# Nanobody edits against heat shock protein HslJ

The target is the heat shock protein HslJ from Pseudoxanthobacter soli, and the binder is a nanobody. Residue numbers run sequentially along each chain.

Target sequence, HslJ: MAGGGGLDGNWRIVDVDGKPVPKDSGLKITFKDATISGFAGCNTFKGPYMFHGTGAQTVAVGPLRTTRKACAAPVMALETAILRDVGTAHQINRADDGSVVFTNETGKITLRIEQVFD

Starting binder sequence: EVQLVESGGGLVQPGGSLRLSCAASGFTISFAALAWFRQAPGKEREGVSGIDAVDGSTYYADSVKGRFTISSDNAKNTVYLQMNSLRPEDTAVYYCAREVGMIFGDLRPEQMAYWGKGTLVTVSS

Predicted structure:
């Protein structure tokens, strides 16, 4: 099992493309058994992920499979952004404040997530 | 840097065949899903075929089913589109793209993260 980085668990999405989202949005990511899964606003998604390379937490996210619900256009637009940011993740790193950030291959932070403890 | 480079386009007579290639760099296709799209003059870009190289699943638009075959060569980091029984309506610029979300049986441009620059296919007598 090669999940890596101590990420296993449940995380809420708190920022998408620099825009904060409400804590009660239900937007979430789970890391378990080399699988990244979650809820992107209308649909759930899941796919494989792995860490590779040396140095920082370099990651590859494989194909994401989603459910096929249809929701209002703004919800679908946010979902598209979340799926793109998960699927193009190049690094996943812990930030100074304890949150976790996804960075794409150009170096831009695309998602910020915070751990959820039950 | 992620790049997708298409090749293999050209002029072909109706009923002919072409094989398009999409060479990927900056990521490993064996851990990815890729798709072919096309755009004819004056039309919107439409999905043609897709492959999930992790599990081998494939998808084809109804208009090309039975005539086109998508495949991958993981050692060459390349995806192919074999196009047989070509028709004038297959004339388009063909694009390779990497999928970031797979909806069963739907190829939507907004679900692609990276695009190639395209290769022109012209089917005419």
């Amino acid at each position: 099992m090669a999940g890596g980085g101590g990420l296993d668990g449940n995380w809420r999405i708190v920022d998408v493309d620099g825009k904060p989202v409400p804590k009660d949005s239900g937007l979430k990511i789970t890391f378990k058994d080399a699988t990244i899964s979650g809820f992107a606003g209308c649909n759930t998604f899941k796919g494989p992920y792995m860490f590779h390379g040396t140095g920082a937490q370099t990651v590859a996210v494989g194909p994401l499979r989603t459910t096929r619900k249809a929701c209002a256009a703004p919800v679908m637009a946010l979902e598209t952004a979340i799926l793109r940011d998960v699927g193009t993740a190049h690094q996943i790193n812990r930030a100074d404040d304890g949150s976790v950030v996804f960075t794409n291959e150009t170096g831009k932070i695309t998602l910020r997530i915070e751990q959820v403890f039950d | 840097e992620v790049q997708l480079v298409e090749s293999g386009g050209g002029l072909v007579q109706p009923g002919g065949s072409l094989r398009l290639s999409c060479a990927a760099s900056g990521f490993t296709i064996s851990f990815a899903a890729l798709a072919w799209f096309r755009q004819a003059p004056g039309k919107e870009r439409e999905g043609v075929s897709g492959i999930d190289a992790v599990d081998g699943s494939t998808y084809y638009a109804d208009s090309v089913k039975g005539r086109f075959t998508i495949s991958s060569d993981n050692a060459k980091n390349t995806v192919y589109l074999q196009m047989n029984s070509l028709r004038p309506e297959d004339t388009a610029v063909y694009y390779c793209a990497r999928e970031v979300g797979m909806i069963f049986g739907d190829l939507r441009p907004e679900q692609m993260a990276y695009w190639g620059k395209g290769t022109l296919v012209t089917v005419s007598s």

Every structure and every change in binding described here is computed; nothing has been measured.

## The site

The site on HslJ combines strand residues P48, Y49, M50, A60 and V61, a loop from G62 to R68, a helical patch around T80, L83, R84, G87 and T88, and E105. It is partly greasy and partly positive, with R65 and R68 in the loop.

In the starting model, binder F31 (CDR1) covers the strands, and A33 touches P63. In CDR2, D52 and D55 form salt bridges with R65. In CDR3, the R98 side chain hydrogen-bonds to the backbone of V61 and G87, M102 pairs backbone to backbone with L64 and T66, and Y114 rests on T88 and E105.

## D55F

With D55F, the association of the binder with the target is predicted to deteriorate greatly. In the parent sequence, D55 in CDR2 forms a salt bridge with target R65; F55 lies against R65 instead, and M102 loses its backbone pairing with T66. The lost charge pair may contribute, but an aromatic ring can also rest on an arginine, so the contacts do not fully explain so large a drop. D55 stays.

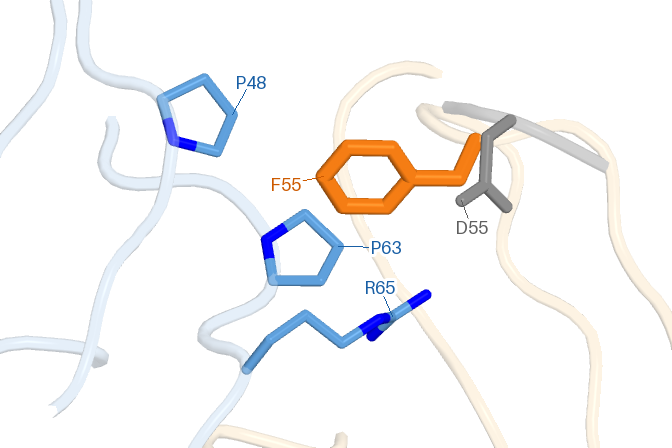
D55F beside target residues P48, P63 and R65; old side chain gray, new one orange, target residues blue. The close-ups each come from a single predicted structure, whose polar contacts are dashed; a bond that most other predictions lack is treated as absent in the text.

## S57D

Predicted outcome of S57D: the complex with the target is left about unchanged. S57, also in CDR2, only grazes R65, whereas D57 forms a salt bridge with it. Meanwhile E110 and M112 in CDR3 lose their backbone hydrogen bonds to target R84. The new charge pair may simply be offset by those losses. The parent sequence keeps S57.

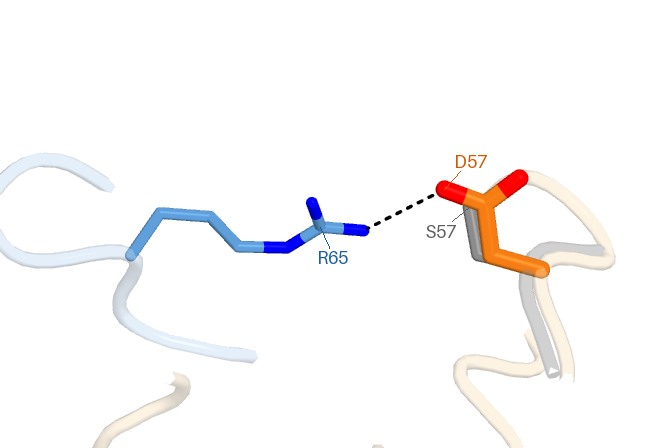
S57D beside target residue R65.

## G101V

Under G101V, the interface with the target is expected to become stronger. G101 in CDR3 has no side chain to offer and makes only slight contact with L64. V101 reaches target L83, a greasy partner for a greasy side chain. Neighboring V100 gains backbone pairing with L64, while M102 loses its pairing with T66. The added hydrophobic contact is a likely reason for the gain. V101 enters the parent sequence.

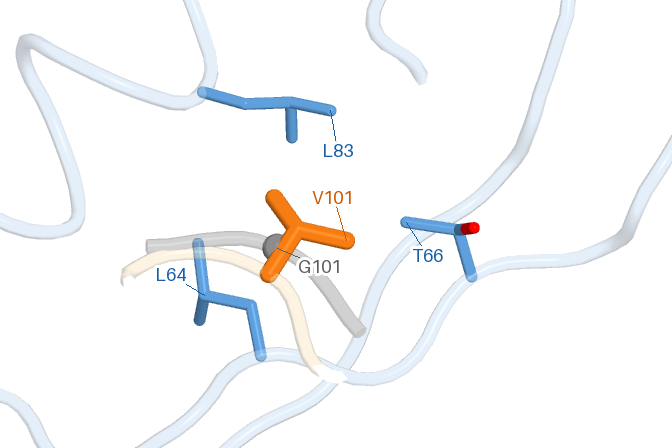
G101V beside target residues L64, T66 and L83.

## F31L + A32I

The pair F31L + A32I leaves the predicted hold on the target, versus the parent sequence, much looser. F31 in CDR1 spans P48, Y49, M50, A60, V61 and G62; L31 keeps only M50 and A60. I32 adds no more than faint contact with V61, G62 and P63, though V54 now meets P48. The smaller side chain at 31 probably covers less of the greasy surface, but the pair does not show how much each replacement costs. Neither is kept.

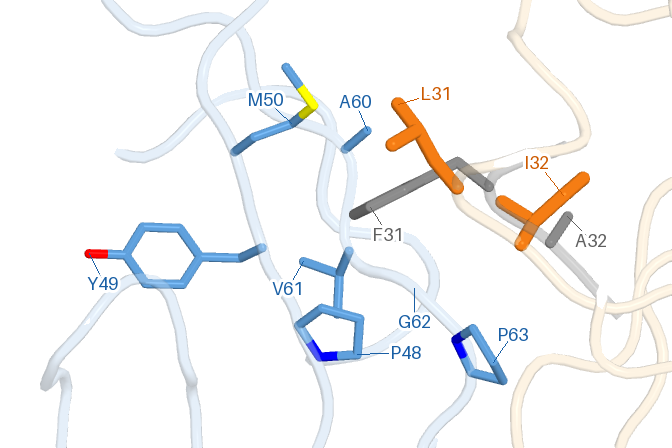
F31L and A32I beside target residues P48 through M50 and A60 through P63.

## D55Y

With D55Y, the association of the binder with the target is predicted to hold about level. D55 gives up its salt bridge with R65, and D52 loses its own. Y55 instead packs against P63 and R65, and its side chain hydrogen-bonds to the P63 backbone; M102 also touches P63. Tyrosine, both aromatic and polar, may make up for the missing charge. The parent sequence retains D55.

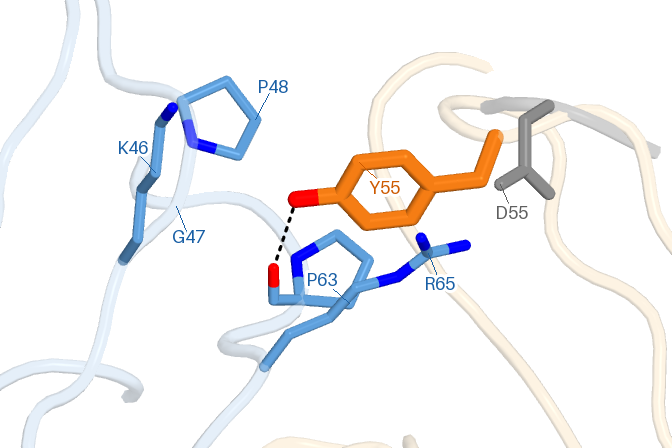
D55Y beside target residues K46, G47, P48, P63 and R65.

## F31L + M102V

Predicted outcome of F31L + M102V: the complex with the target is about as stable as before. L31 keeps only M50 from the broad surface covered by F31. In CDR3, V102 preserves the backbone pairing with L64 and the contact with R65, and adds P63. That extra contact may offset the loss at 31, but the mutant does not separate the two effects. The parent sequence stands.

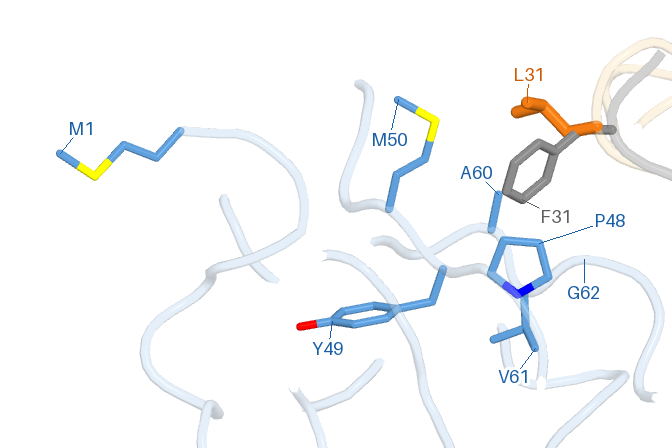
F31L beside target residues M1, P48 through M50 and A60 through G62.

## D55F + M102T

Under D55F + M102T, the interface with the target is modelled to become stronger. F55 replaces the salt bridge to R65 with packing on the same residue. T102 keeps the backbone pairing with L64 but gives up the contact of M102 with R65, and V100 loses G87. These contacts do not explain the gain. D55F alone does badly in the starting sequence, but V101 is now present too, so credit cannot be assigned to either replacement. Both join the parent sequence.

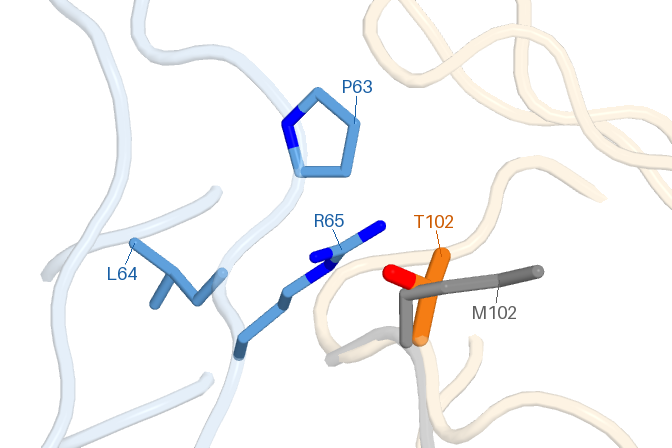
M102T beside target residues P63, L64 and R65.

## F31L

The single replacement F31L leaves the predicted hold on the target, versus the parent sequence, much looser. Once more L31 touches only M50, where F31 covers six residues. V54 picks up P48, but V2 loses its backbone hydrogen bond to E105 and R98 loses the one to the G87 backbone. The reduced greasy coverage is a plausible cause. Why the same replacement is tolerated beside M102V remains unexplained. F31 stays.

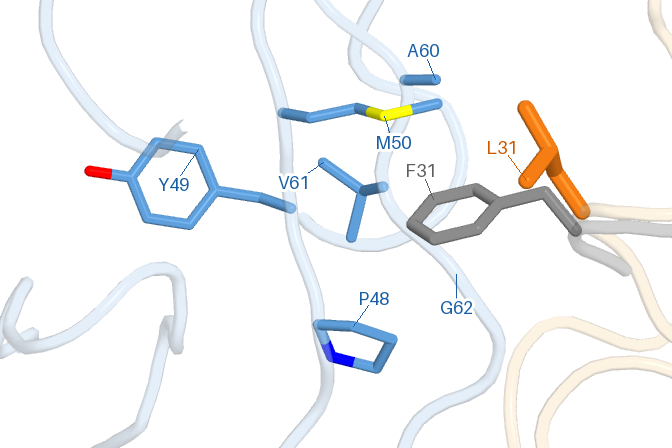
F31L beside target residues P48 through M50 and A60 through G62.

## A32I + V100H

With A32I + V100H, the association of the binder with the target is predicted to deteriorate greatly. In the parent sequence, A32 lightly touches P63 and V100 pairs through its backbone with L64. The model does not place the mutant reliably, so its new contacts cannot be read. Histidine is more polar than valine, which may suit this greasy spot poorly, but the added bulk at 32 could matter as much. Both positions revert.

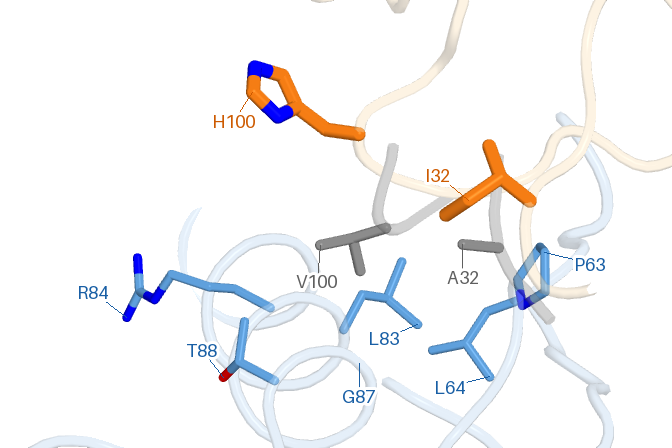
V100H and A32I beside target residues P63, L64, L83, R84, G87 and T88.

## A32V + M112E

Predicted outcome of A32V + M112E: the complex with the target is strongly destabilized. A32 sits lightly near P63, and M112 in CDR3 hydrogen-bonds through its backbone to R84. Again the modelled placement is too uncertain to interpret. One replacement adds bulk and the other a negative charge; nothing here shows which does the harm. The parent sequence is unchanged.

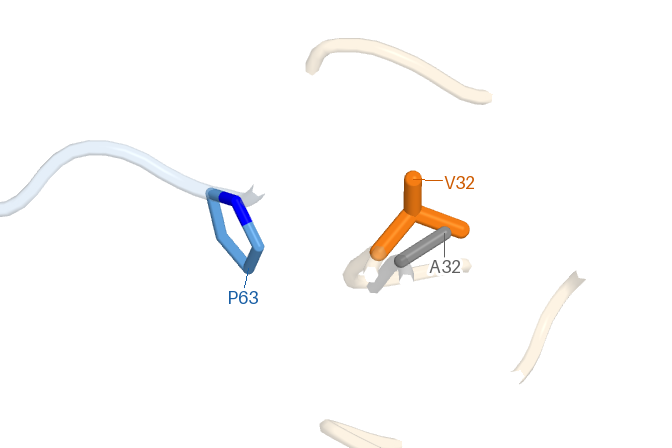
A32V beside target residue P63, with the mutant laid onto the earlier design's pose.

## F31W

Under F31W, the interface with the target is expected to become much weaker. W31 still lies on P48, Y49 and M50 but no longer reaches A60, V61 and G62. It is aromatic like F31, only larger, so its size may fit this surface less well. Phenylalanine remains at 31.

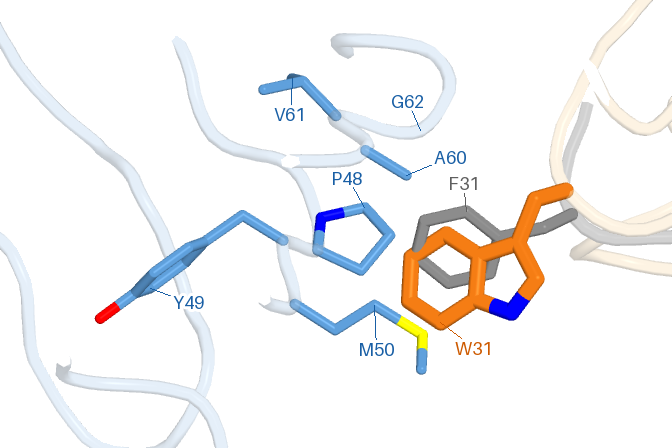
F31W beside target residues P48 through M50 and A60 through G62.

## R98S + T102S

The pair R98S + T102S leaves the predicted hold on the target, versus the parent sequence, much looser. R98 hydrogen-bonds through its side chain to the V61 and G87 backbone, and T102 pairs through its backbone with L64. No dependable pose emerges for the mutant. Serine is far shorter than arginine and uncharged, which makes R98S a reasonable suspect, though the pair does not prove it. Neither serine is carried forward.

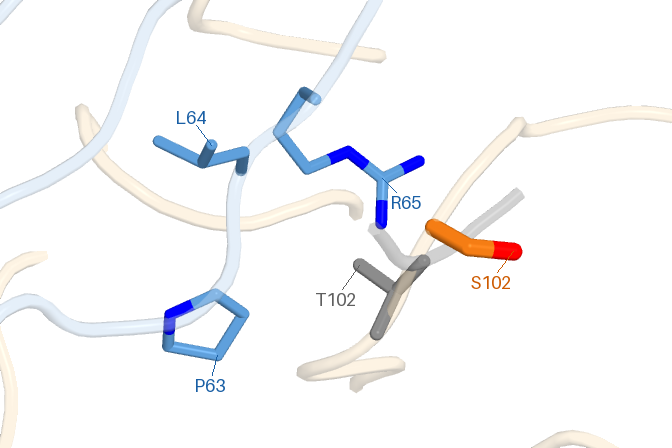
T102S beside target residues P63, L64 and R65.

## F55L + V100I

With F55L + V100I, the association of the binder with the target is predicted to stay about the same. L55 still packs on R65. I100 keeps the backbone pairing with L64 and adds contact with G87 and T88, while V2 loses its backbone hydrogen bond to E105. Both replacements remain hydrophobic, which may be why little changes. The parent sequence keeps F55 and V100.

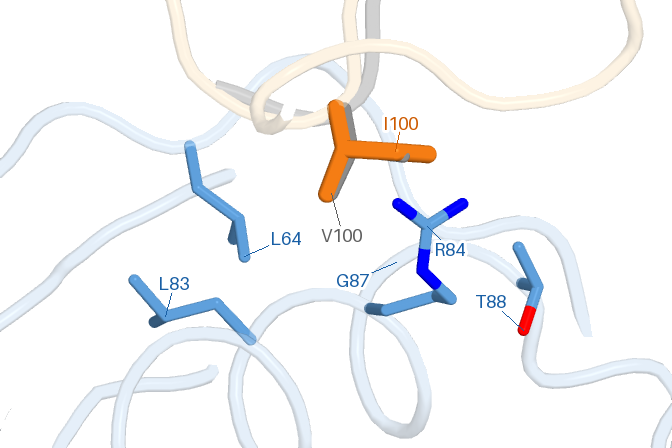
V100I beside target residues L64, L83, R84, G87 and T88.

## F55D + V101F

Predicted outcome of F55D + V101F: the complex with the target is destabilized. D55 now only skims R65 and forms no salt bridge. F101 touches L64, T80 and L83, more than V101 does, and T102 gains backbone bonding with T66; V2 loses its bond to E105. The weaker contact at 55 may outweigh the additions, but the pair leaves this open. Neither replacement is retained.

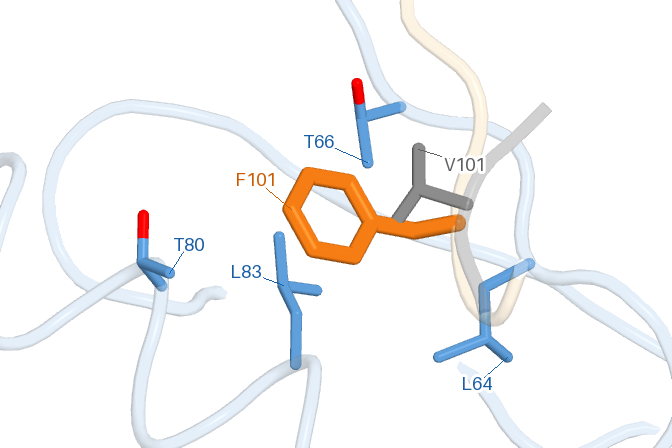
V101F beside target residues L64, T66, T80 and L83.

## R98K

Under R98K, the interface with the target is predicted to become weaker. R98 hydrogen-bonds to the backbone of V61 and G87; K98 is barely in contact with either. Lysine keeps the positive charge, so charge alone does not seem sufficient here. Its single amine offers fewer hydrogen-bonding options than the arginine head group. R98 stays.

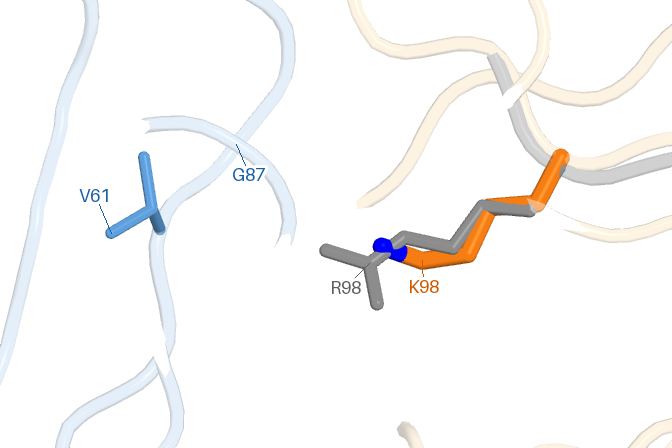
R98K beside target residues V61 and G87.

## R98M

The replacement R98M leaves the computed hold on the target, versus the parent sequence, looser. M98 finds no lasting contact, and the hydrogen bonds to V61 and G87 are gone. Methionine has length but no polar group to bond with a backbone, a likely reason for the loss. The parent sequence again keeps arginine.

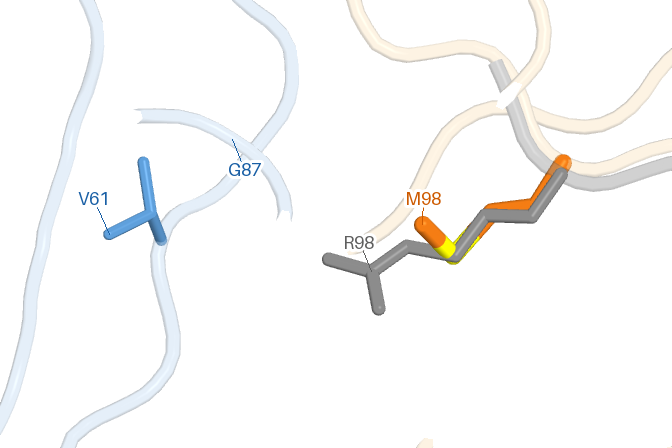
R98M beside target residues V61 and G87.

## F104Q + Q111E

With F104Q + Q111E, the association of the binder with the target is predicted to improve. F104 in CDR3 scarcely meets R68; Q104 packs on R65 and R68, and its side chain hydrogen-bonds to the T66 backbone. Q111 has no steady contact, whereas E111 forms a salt bridge with R68. D106 also pairs with R68, R108 packs on it, and V101 reaches T66. Polar and negative groups plausibly suit this positive loop, though the two replacements are not separated. Both are carried forward.

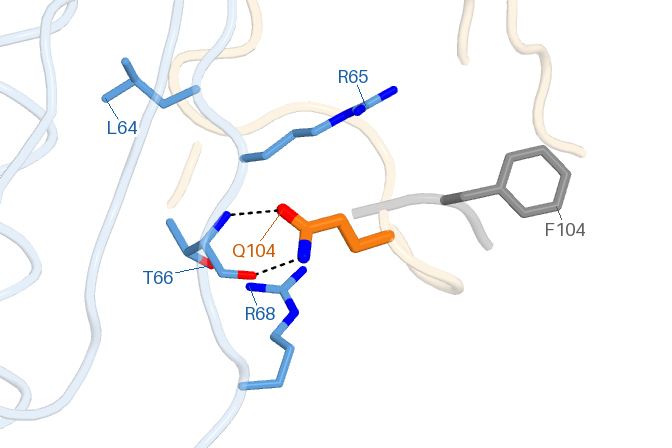
F104Q beside target residues L64, R65, T66 and R68.

## F55Y + Y114W

Predicted outcome of F55Y + Y114W: the complex with the target is left about unchanged. Y55 keeps the contacts with P63 and R65 and adds a side-chain hydrogen bond to the P63 backbone. W114 holds T88 but loses E105. A small gain and a small loss may cancel. The parent sequence remains as it was.

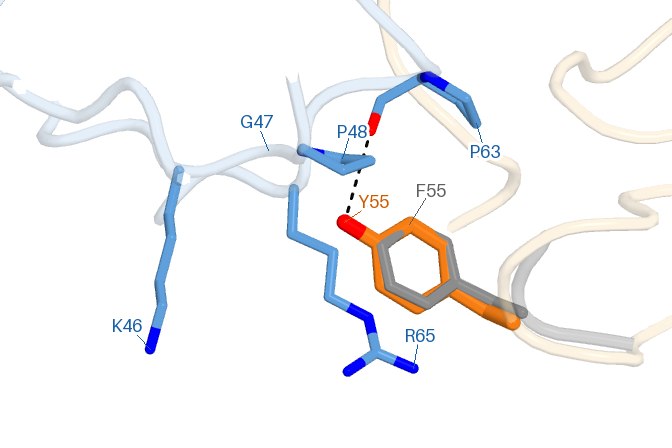
F55Y beside target residues K46, G47, P48, P63 and R65.

## The final design

The best design carries D55F, G101V, M102T, F104Q and Q111E, and is predicted to bind far better than the starting sequence.

Final binder sequence: EVQLVESGGGLVQPGGSLRLSCAASGFTISFAALAWFRQAPGKEREGVSGIDAVFGSTYYADSVKGRFTISSDNAKNTVYLQMNSLRPEDTAVYYCAREVVTIQGDLRPEEMAYWGKGTLVTVSS

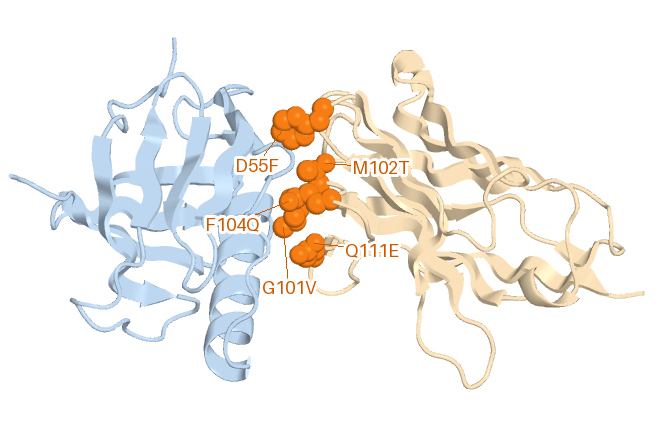
The whole final complex, target pale blue and binder pale orange, with side chains that differ from the start as orange spheres.

## What this target wants from a binder

The predictions favor a phenylalanine at 31, lying across the strand surface from P48 to G62. Leucine alone and tryptophan both cost a lot, although leucine beside M102V does not.

Position 98 favors arginine, whose side chain bonds to target backbone. Lysine and methionine each weaken the predicted interface, and serine fails in a pair.

At 101, valine is preferred over glycine; phenylalanine there loses ground, but only alongside F55D. Position 100 accepts valine or isoleucine, while histidine appears only in a failing pair. At 102, threonine retains the backbone pairing with L64, but its own benefit is unproven.

Position 55 depends on context: phenylalanine hurts the starting sequence yet belongs to the final one, next to P63 and R65. Near R68, glutamine at 104 and glutamate at 111 help as a pair. More charge is not automatically better, since an added acid at 57 gains nothing.

What to avoid is trimming or enlarging F31 and replacing R98. Bulkier residues at 32 and glutamate at 112 also call for caution, though they are seen only in combinations.